Student: How does a nanobody grip a surface where oily side chains lie among acidic ones, and covering a charge means taking away its water? The target is Prp, a ribosomal processing cysteine protease from Bacillota.

The target sequence is: MISVAITKRNNQYYSILFDGHAGYDDAGYDIVCSAVSVLVLNTINSIEKFTDDAMTTEFVEEDGHIFTTFPESLSEKSQVLLDAMLLGLEEIQKQYGDEYISLLYKEV

The starting nanobody is: EVQLVESGGGLVQAGGSLGLSCSASGLTVRDSSTGWYRQAPGKQREFVARIFSLDEEVYADTVKGRFTISRDNAKNTVYLQMNSLKPEDTAVYYCSSIDRGQNEYWGQGTLVTVSS

Folding the sequences together gives this model.
């Protein structure tokens, strides 16, 4: 199962944890893992390319972990990019079901 | 220059508990991602747990609910508390840290043996 945890602080995006390890025996899993990882990575890359917002990303490629944090307030552009990422992730979950992808929303 | 030193391994009966430590020098655990891995004889090394900056944690499914990773920034040390141990948890446990530059460092390992 692929996991994406989205944490907000004071109603603003604070961090994203992608965990794409485990469960590699199913072609549906591979498709979902690829789709989710592209959405997460494209969003991170777009924020870096199109904004000056502070962002730190920690990769552990061999374990399939991506942890991104936003230590400061986010511009409107980054807010829209992250909202679009969530829209896509929610649609993937709706299409494939909870056995393939878990979305966790946290407030800290 | 960078060193990671695991300690706390030993022999414990099934159902028991054991705490491991990973002491770091030459890097700051506050600003790095530190994980625990294990390797049983004849098997591939497998992920156990990781703590990221800002104390976000992730666990392998096989240890979730039994193992807890934590960090003490003042001691520059990362811990793995292992509860409800099973014989299949027997392995050499390694810590690994990744700094902001994506440089990866490994400790030498500490042996955990769980007897039935």
């Amino acid at each position: 199962m692929i996991s994406v945890a989205i944490t907000k602080r004071n109603n603003q995006y604070y961090s994203i944890l992608f965990d794409g390890h485990a469960g590699y025996d199913d072609a549906g899993y591979d498709i979902v893992c690829s789709a989710v990882s592209v959405l997460v990575l494209n969003t991170i890359n777009s924020i870096e390319k199109f904004t000056d917002d502070a962002m730190t990303t920690e990769f552990v490629e061999e374990d399939g972990h991506i942890f991104t944090t936003f230590p400061e307030s986010l511009s409107e552009k980054s807010q829209v990019l992250l909202d679009a990422m969530l829209l896509g992730l929610e649609e993937i979950q709706k299409q494939y079901g909870d056995e393939y992808i878990s979305l966790l929303y946290k407030e800290v | 220059e960078v060193q990671l030193v695991e300690s706390g391994g030993g022999l414990v009966q099934a159902g028991g508990s054991l705490g491991l430590s990973c002491s770091a020098s030459g890097l700051t655990v506050r600003d790095s991602s530190t994980g625990w891995y294990r390797q049983a004889p004849g098997k591939q090394r497998e992920f156990v747990a990781r703590i990221f900056s800002l104390d976000e944690e992730v666990y392998a499914d096989t240890v979730k609910g039994r193992f807890t990773i934590s960090r003490d920034n003042a001691k520059n040390t990362v811990y793995l508390q292992m509860n409800s141990l099973k014989p299949e948890d027997t392995a050499v446990y390694y810590c690994s840290s990744i700094d902001r530059g994506q440089n990866e460092y490994w400790g030498q390992g500490t042996l955990v043996t769980v007897s039935s």

Tutor: It has to suit both kinds of chemistry at once. All structures and binding effects here are computational predictions, with no experimental measurements behind them. Numbering runs sequentially along each chain and follows no antibody scheme. Each candidate carries substitutions in the nanobody and is compared with the parent, the best design so far.

Student: With Arg50 to Glu and Tyr59 to Met, does the candidate still hold onto the target as well as before?

Tutor: No, it is predicted to hold on far less well, and no reliable pose emerges. In CDR2, Arg50 rests against target Val60, while Tyr59 only grazes target His21. Glu50 would put a negative charge near target Asp63, a plausible problem, though the substitutions cannot be judged separately.

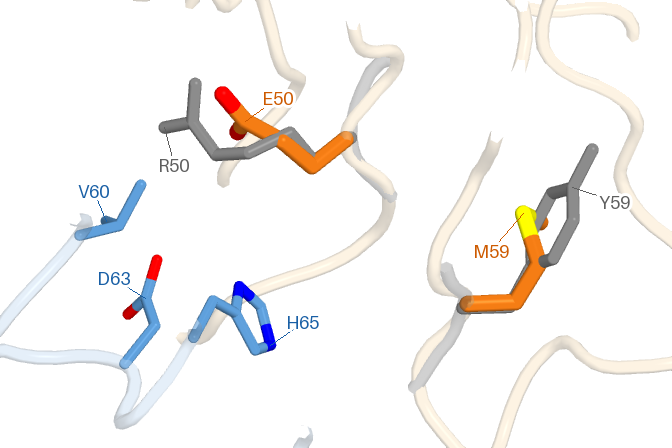
Arg50 to Glu and Tyr59 to Met, laid onto the parent's pose near target Val60, Asp63 and His65, with old side chains gray, new ones orange and target residues blue. Only one of the repeated predictions is pictured each time, with dashes for its possible hydrogen bonds; the text counts only contacts that most of the models share.

Student: Do Ser53 to Phe and Tyr59 to Arg weaken binding?

Tutor: Yes, in the prediction they do. Ser53, in CDR2, hydrogen bonds to target Glu58, including through the backbone. Phe53 trades those bonds for contact with target Phe67 and Thr69, while Arg59 stays peripheral. New polar contacts elsewhere apparently fail to compensate.

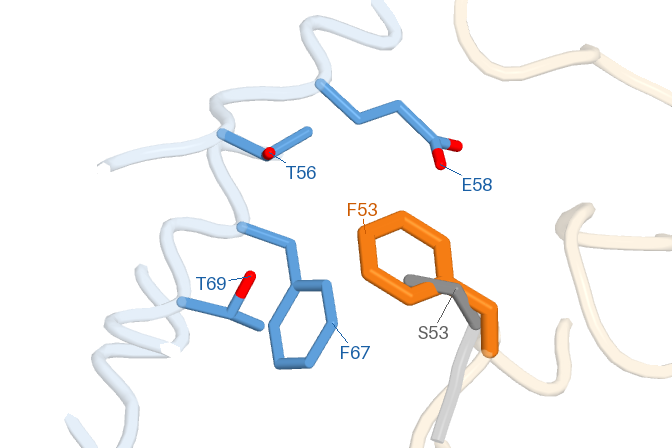
Ser53 to Phe, with target Thr56, Glu58, Phe67 and Thr69.

Student: Good or bad for binding: Arg50 to Leu, Ile98 to Trp and Gln102 to Trp?

Tutor: Very bad, by the prediction, with no dependable pose. Arg50 and CDR3's Ile98 both touch target Val60, and Gln102 hydrogen bonds to the backbone of target Phe59. The bulky rings may crowd this edge, but any of the substitutions could be responsible.

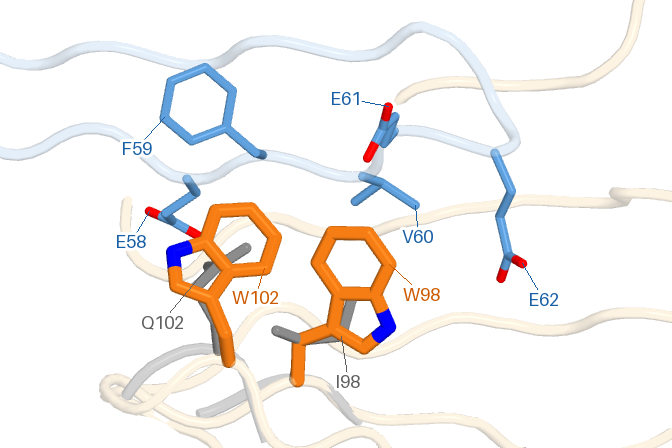
Gln102 to Trp and Ile98 to Trp, laid onto the parent's pose beside target Glu58 through Glu62.

Student: True or false: with Ser33 to Gly, Ser53 to Arg and Leu54 to Phe, the nanobody no longer binds as well as the parent.

Tutor: True, predicted binding is much weaker, and the placement is uncertain. In the parent, CDR1's Ser33 skims target Glu58 and Val60, Ser53 bonds to that glutamate, and Leu54 lies against target Tyr14 and Thr69. Enlarging neighbouring CDR2 residues while loosening CDR1 may spoil the fit.

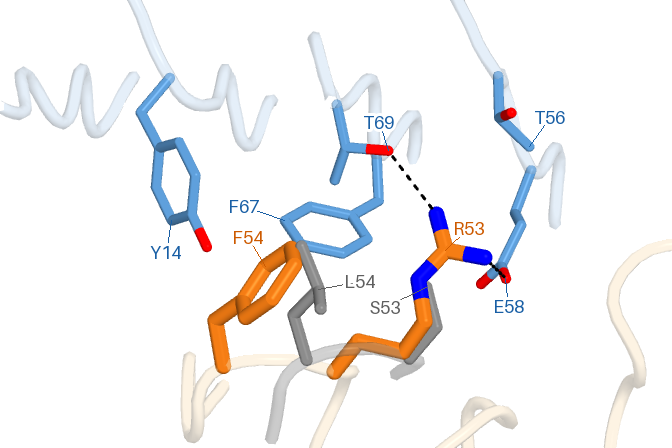
Ser53 to Arg and Leu54 to Phe, with target Tyr14, Glu58, Phe67 and Thr69.

Student: With Ser53 to His alone, does it hold on as well?

Tutor: No, the modelled grip is weaker. His53 still hydrogen bonds to target Glu58 and adds contact with target Phe67, but the backbone bond disappears. In this parent, accommodating the ring may cost that bond.

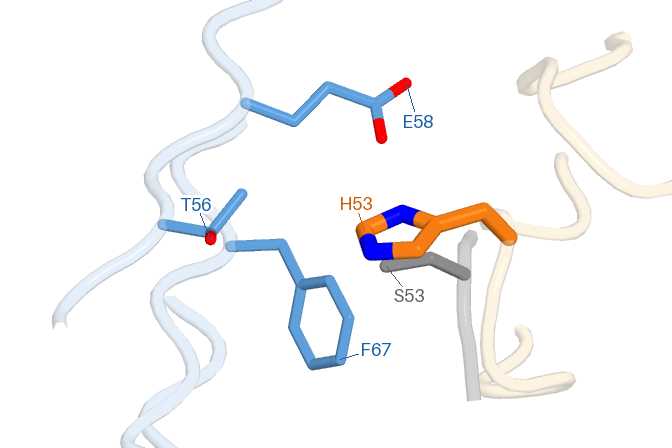
Ser53 to His, with target Thr56, Glu58 and Phe67.

Student: Do Phe52 to Val and Tyr59 to Ser weaken binding?

Tutor: Yes, they are predicted to, and the pose changes. Phe52, in CDR2, spans target Leu17, Glu58, His65 and Phe67. The smaller Val52 loses the leucine and histidine and meets target Thr56, while Ser59 has no steady partner. Losing the broad ring is the likelier cause, though it isn't isolated.

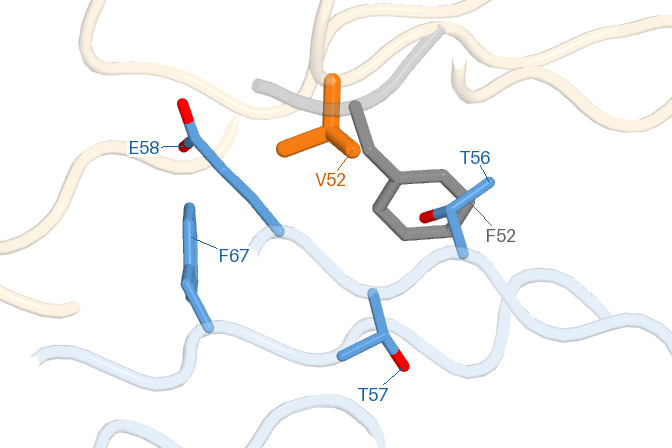
Phe52 to Val, with the old binder laid onto the new pose near target Thr56, Glu58 and Phe67.

Student: Good or bad: Gln102 to Trp with Glu104 to Lys?

Tutor: Bad for predicted binding. In CDR3, Lys104 replaces a like-charge encounter with target Glu62 by a salt bridge, which sounds helpful. But Trp102 merely leans on target Phe59, giving up glutamine's hydrogen bond to that backbone, and nanobody Val58 loses target Asp19. Those losses may outweigh the improved charge pairing.

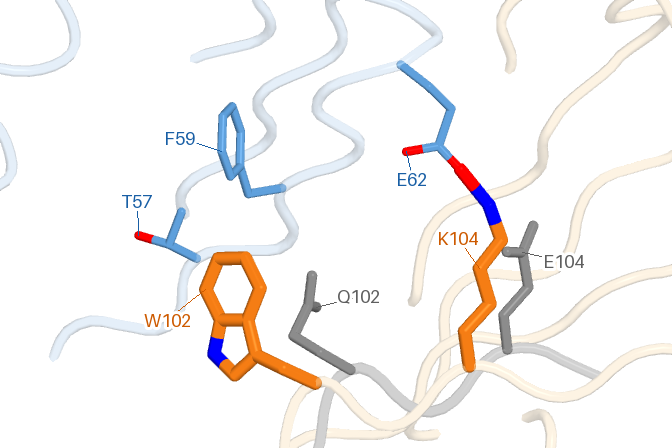
Gln102 to Trp and Glu104 to Lys, with target Thr57, Phe59 and Glu62.

Student: True or false: with Ser33 to Ala, it no longer binds as well as the parent.

Tutor: False, it is predicted to bind better, and this becomes the parent. Like serine, Ala33 only brushes target Glu58 and Val60. The gains appear at nanobody Arg50, which now forms a salt bridge with target Asp63 and a hydrogen bond with target His65. Removing the hydroxyl may let the surfaces settle together differently.

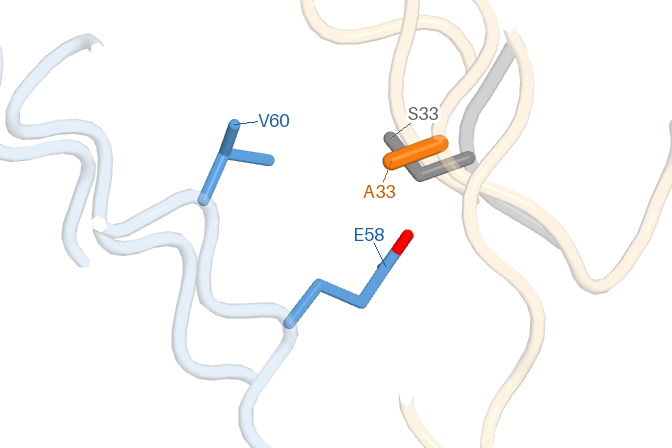
Ser33 to Ala, with target Glu58 and Val60.

Student: With Ser53 to Asn and Ile98 to Leu, does it hold on as well?

Tutor: No, the computed grip is far weaker. Yet Asn53 keeps the hydrogen bonding to target Glu58, and Leu98 still touches target Val60. The contacts don't explain this loss.

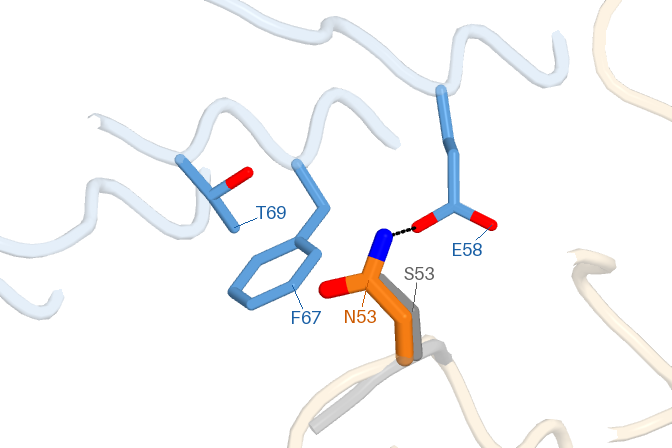
Ser53 to Asn, with target Glu58, Phe67 and Thr69.

Student: Does Phe52 to Ile weaken binding?

Tutor: Yes, severely in the prediction, leaving no trustworthy pose. Isoleucine is also hydrophobic, so greasiness alone seems insufficient. A flat ring probably covers the patch around target Leu17, His65 and Phe67 in a way that branched side chains cannot.

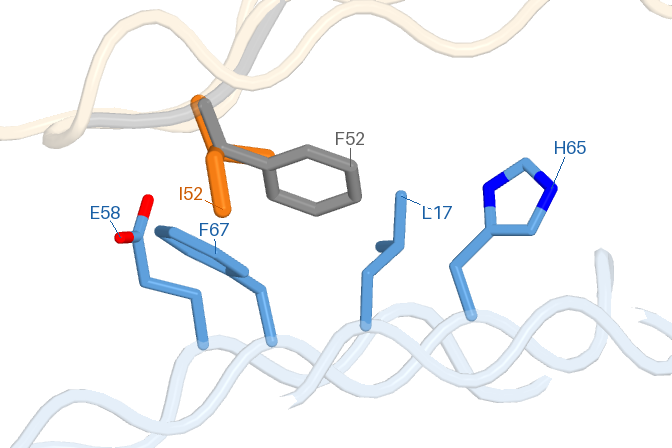
Phe52 to Ile, laid onto the parent's pose near target Leu17, Glu58, His65 and Phe67.

Student: Good or bad: Phe52 to Arg, Ser53 to Asn and Leu54 to Ile?

Tutor: Very bad in the model, which finds no convincing placement. This stretch of CDR2 normally bonds to target Glu58 and covers target Leu17, Tyr14 and Phe67. Replacing the ring with a charged chain probably hurts, although its altered neighbours may contribute.

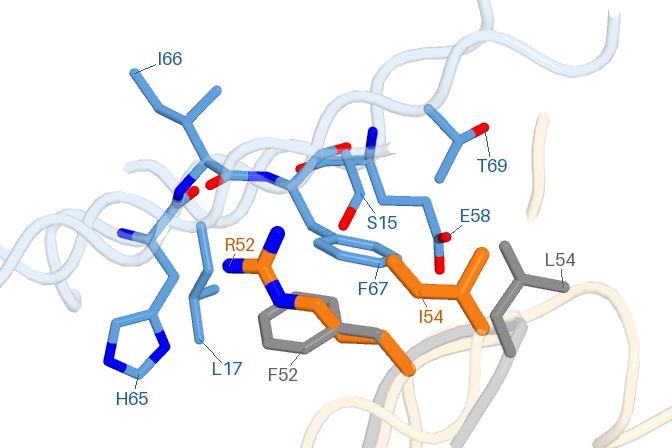
Phe52 to Arg and Leu54 to Ile, laid onto the parent's pose near target Leu17, Glu58, Phe67 and Thr69.

Student: True or false: with Glu56 to Leu, it no longer binds as well as the parent.

Tutor: True, binding is expected to be far weaker, and the pose is unresolved. Glu56, in CDR2, lies against target Leu17 and Phe67 and forms a salt bridge with target Lys106. Leucine offers neither the same shape nor a polar tip, and either difference could matter.

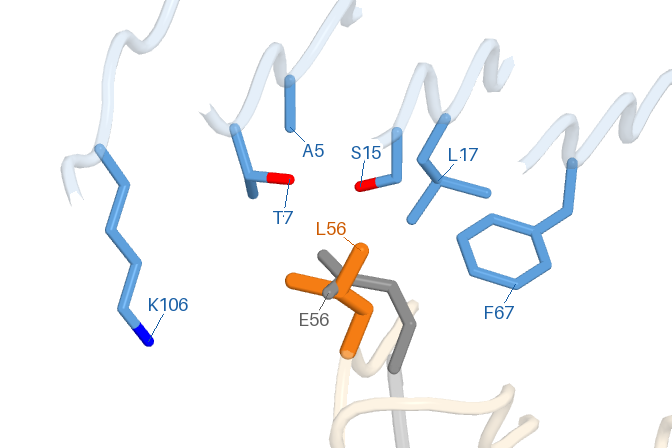
Glu56 to Leu, with target Thr7, Leu17, Phe67 and Lys106.

Student: With Ser53 to Leu, does it hold on as well?

Tutor: No, it is predicted to hold on much less well, in a shifted pose. Leu53 touches target Thr56 and keeps the backbone bond to target Glu58, but its side chain cannot hydrogen bond. That suggests the backbone bond alone is not enough.

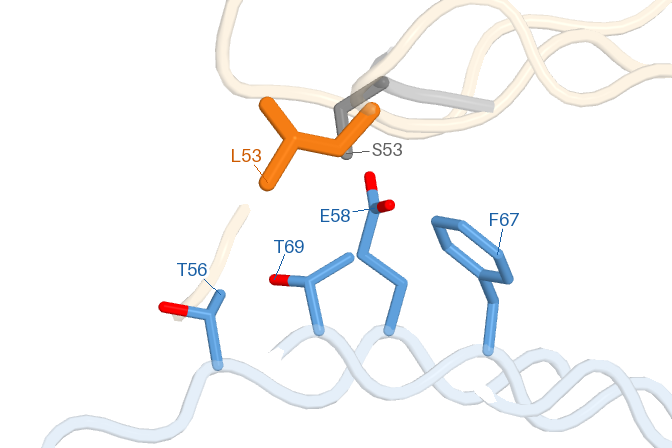
Ser53 to Leu, with target Thr56, Glu58, Phe67 and Thr69.

Student: Does Ala33 to Pro weaken binding?

Tutor: No, predicted binding looks about the same. Pro33 sits more snugly against target Glu58 and Val60, but the extra contact brings no clear benefit, so the parent keeps alanine.

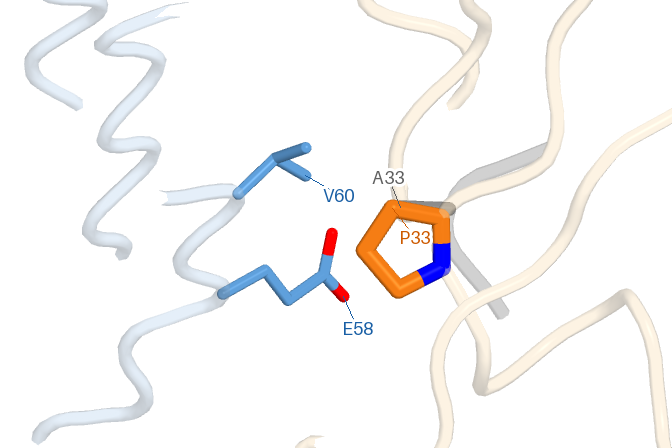
Ala33 to Pro, with target Glu58 and Val60.

Student: Good or bad: Ser53 to His, Val58 to Leu and Ile98 to Val?

Tutor: Good, according to the prediction, and all three carry forward. His53 keeps the backbone bond to target Glu58, hydrogen bonds to target Glu58 and Thr69, and nestles against target Thr56 and Phe67. In CDR2, Leu58 retains target Asp19 and His65 but loses target Leu17, while Val98 still meets target Val60. Some other contacts go, including nanobody Glu56's salt bridge.

Student: Why does histidine fare differently this time?

Tutor: It now has Ala33, Leu58 and Val98 for company, which may let the ring fit without sacrificing the backbone bond. No single substitution can take the credit.

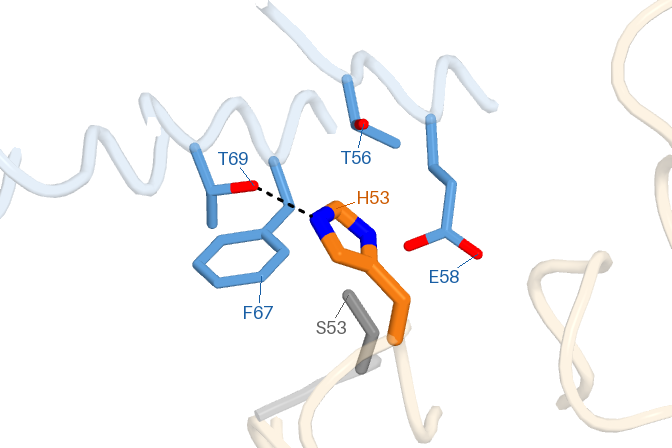
Ser53 to His, with target Thr56, Glu58, Phe67 and Thr69.

Student: True or false: with Arg50 to Tyr and Leu58 to Phe, it no longer binds as well as the parent.

Tutor: True, the predicted loss is large, with no credible pose. Tyrosine cannot reproduce Arg50's salt bridge to target Asp63. Phe58 also brings more bulk to where leucine meets target Asp19 and His65, so lost charge and crowding are both possible causes.

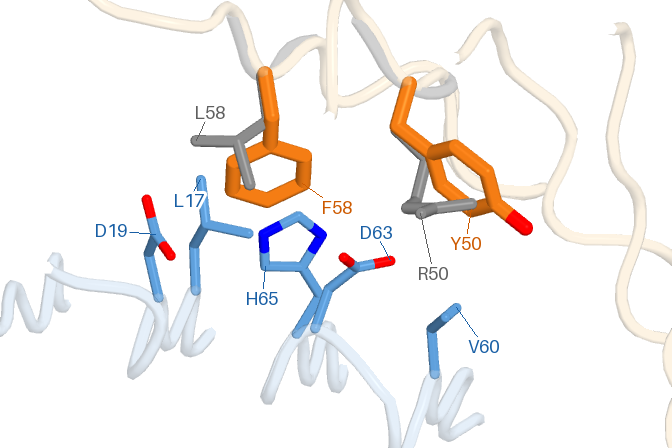
Leu58 to Phe and Arg50 to Tyr, laid onto the parent's pose near target Asp19, Val60, Asp63 and His65.

Student: With Glu56 to Pro and Leu58 to Ala, does it hold on as well?

Tutor: No, far less well in the model, which cannot settle on a placement. The original side chains cover target Leu17, Phe67, Asp19 and His65. Alanine would reach less of that surface, and proline may constrain the nanobody's backbone awkwardly.

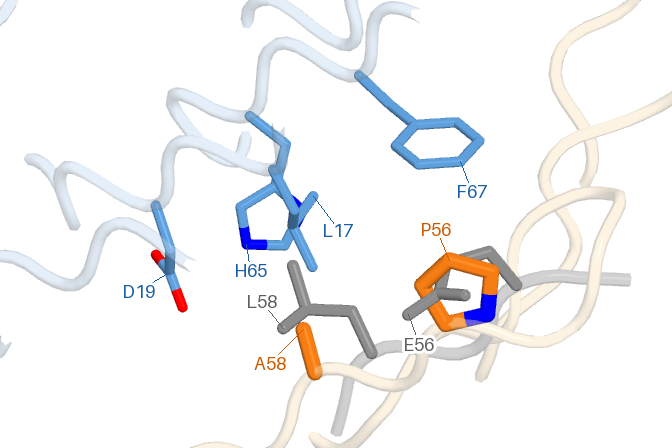
Glu56 to Pro and Leu58 to Ala, with target Leu17, Asp19, His65 and Phe67.

Student: Do Leu54 to Val and Glu56 to Pro weaken binding?

Tutor: Yes, greatly, by the prediction. Pro56 still touches target Leu17 and Phe67, but the shorter Val54 hardly reaches target Thr69, and His53 loses its close fit against that threonine too. The loop may sit less well, though either substitution could cause that.

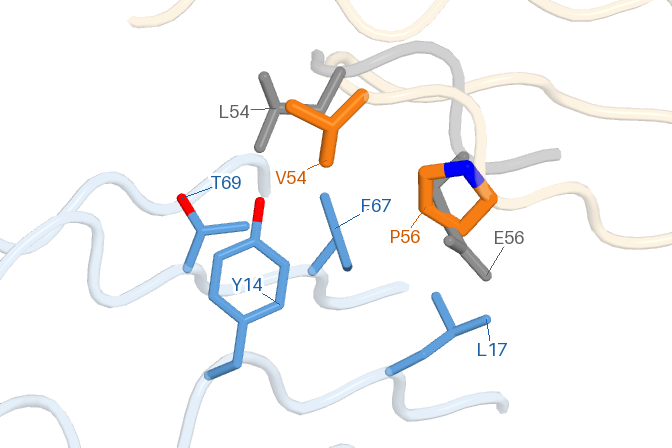
Glu56 to Pro and Leu54 to Val, with target Tyr14, Leu17, Phe67 and Thr69.

Student: Good or bad: Glu57 to Thr with Glu104 to Gln?

Tutor: Good for predicted binding, and both are kept. In CDR2, Thr57 only grazes target Leu17, as glutamate does, while neighbouring Leu58 regains contact with that leucine. Gln104 lightly touches target Glu62 without the former like-charge repulsion. Shedding negative charge plausibly suits this acidic surface, but the individual contributions are unknown.

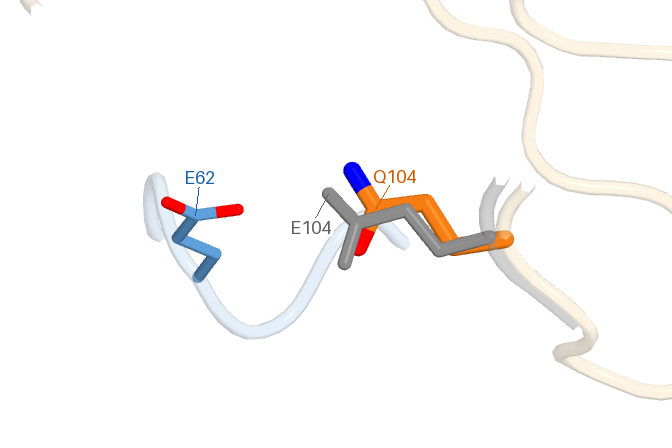
Glu104 to Gln, with target Glu62.

Student: Which design comes out best overall?

Tutor: That one, combining Ser33 to Ala, Ser53 to His, Glu57 to Thr, Val58 to Leu, Ile98 to Val and Glu104 to Gln. It is predicted to bind far better than the starting nanobody, with a confidently modelled interface.

Its sequence is: EVQLVESGGGLVQAGGSLGLSCSASGLTVRDSATGWYRQAPGKQREFVARIFHLDETLYADTVKGRFTISRDNAKNTVYLQMNSLKPEDTAVYYCSSVDRGQNQYWGQGTLVTVSS

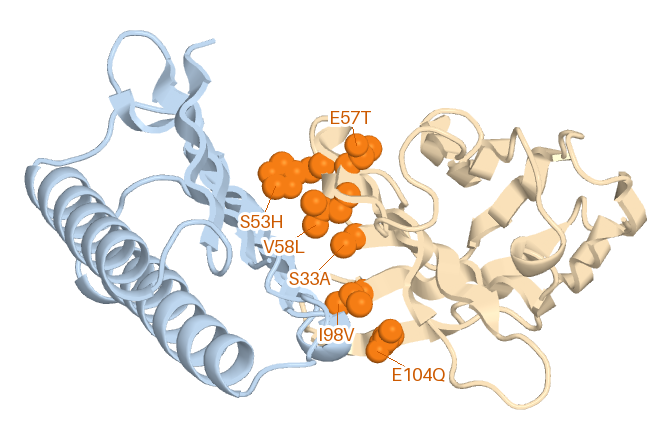
The whole final complex, with the target pale blue, the binder pale orange and side chains that differ from the start shown as orange spheres.

Student: So what does this target want from a binder?

Tutor: The predictions favor a close-fitting CDR2 across the target's strands. That means an aromatic ring at nanobody position 52, over target Leu17, His65 and Phe67, and a residue at 53 that hydrogen bonds to target Glu58 through both backbone and side chain. Histidine serves there in suitable company, although asparagine's result shows that such bonds guarantee nothing. The favored design has Leu54, Glu56 and Leu58 covering the adjoining surface, a small nonpolar residue at 33, and compact Val98 against target Val60.

Along the acidic edge, the predictions favor positive or neutral polar partners: Arg50 and framework Tyr37 for target Asp63, and framework Arg45 and Gln104 near target Glu62. Framework Phe47 rests on target Asp63 and His65, and Gln102 bonds to the backbone of target Phe59.

They argue against losing the ring at 52, putting purely hydrophobic side chains at 53, or replacing Glu56 with leucine. Replacing Arg50, adding tryptophan to CDR3 and putting proline at 56 also look risky, though those appear only in combinations.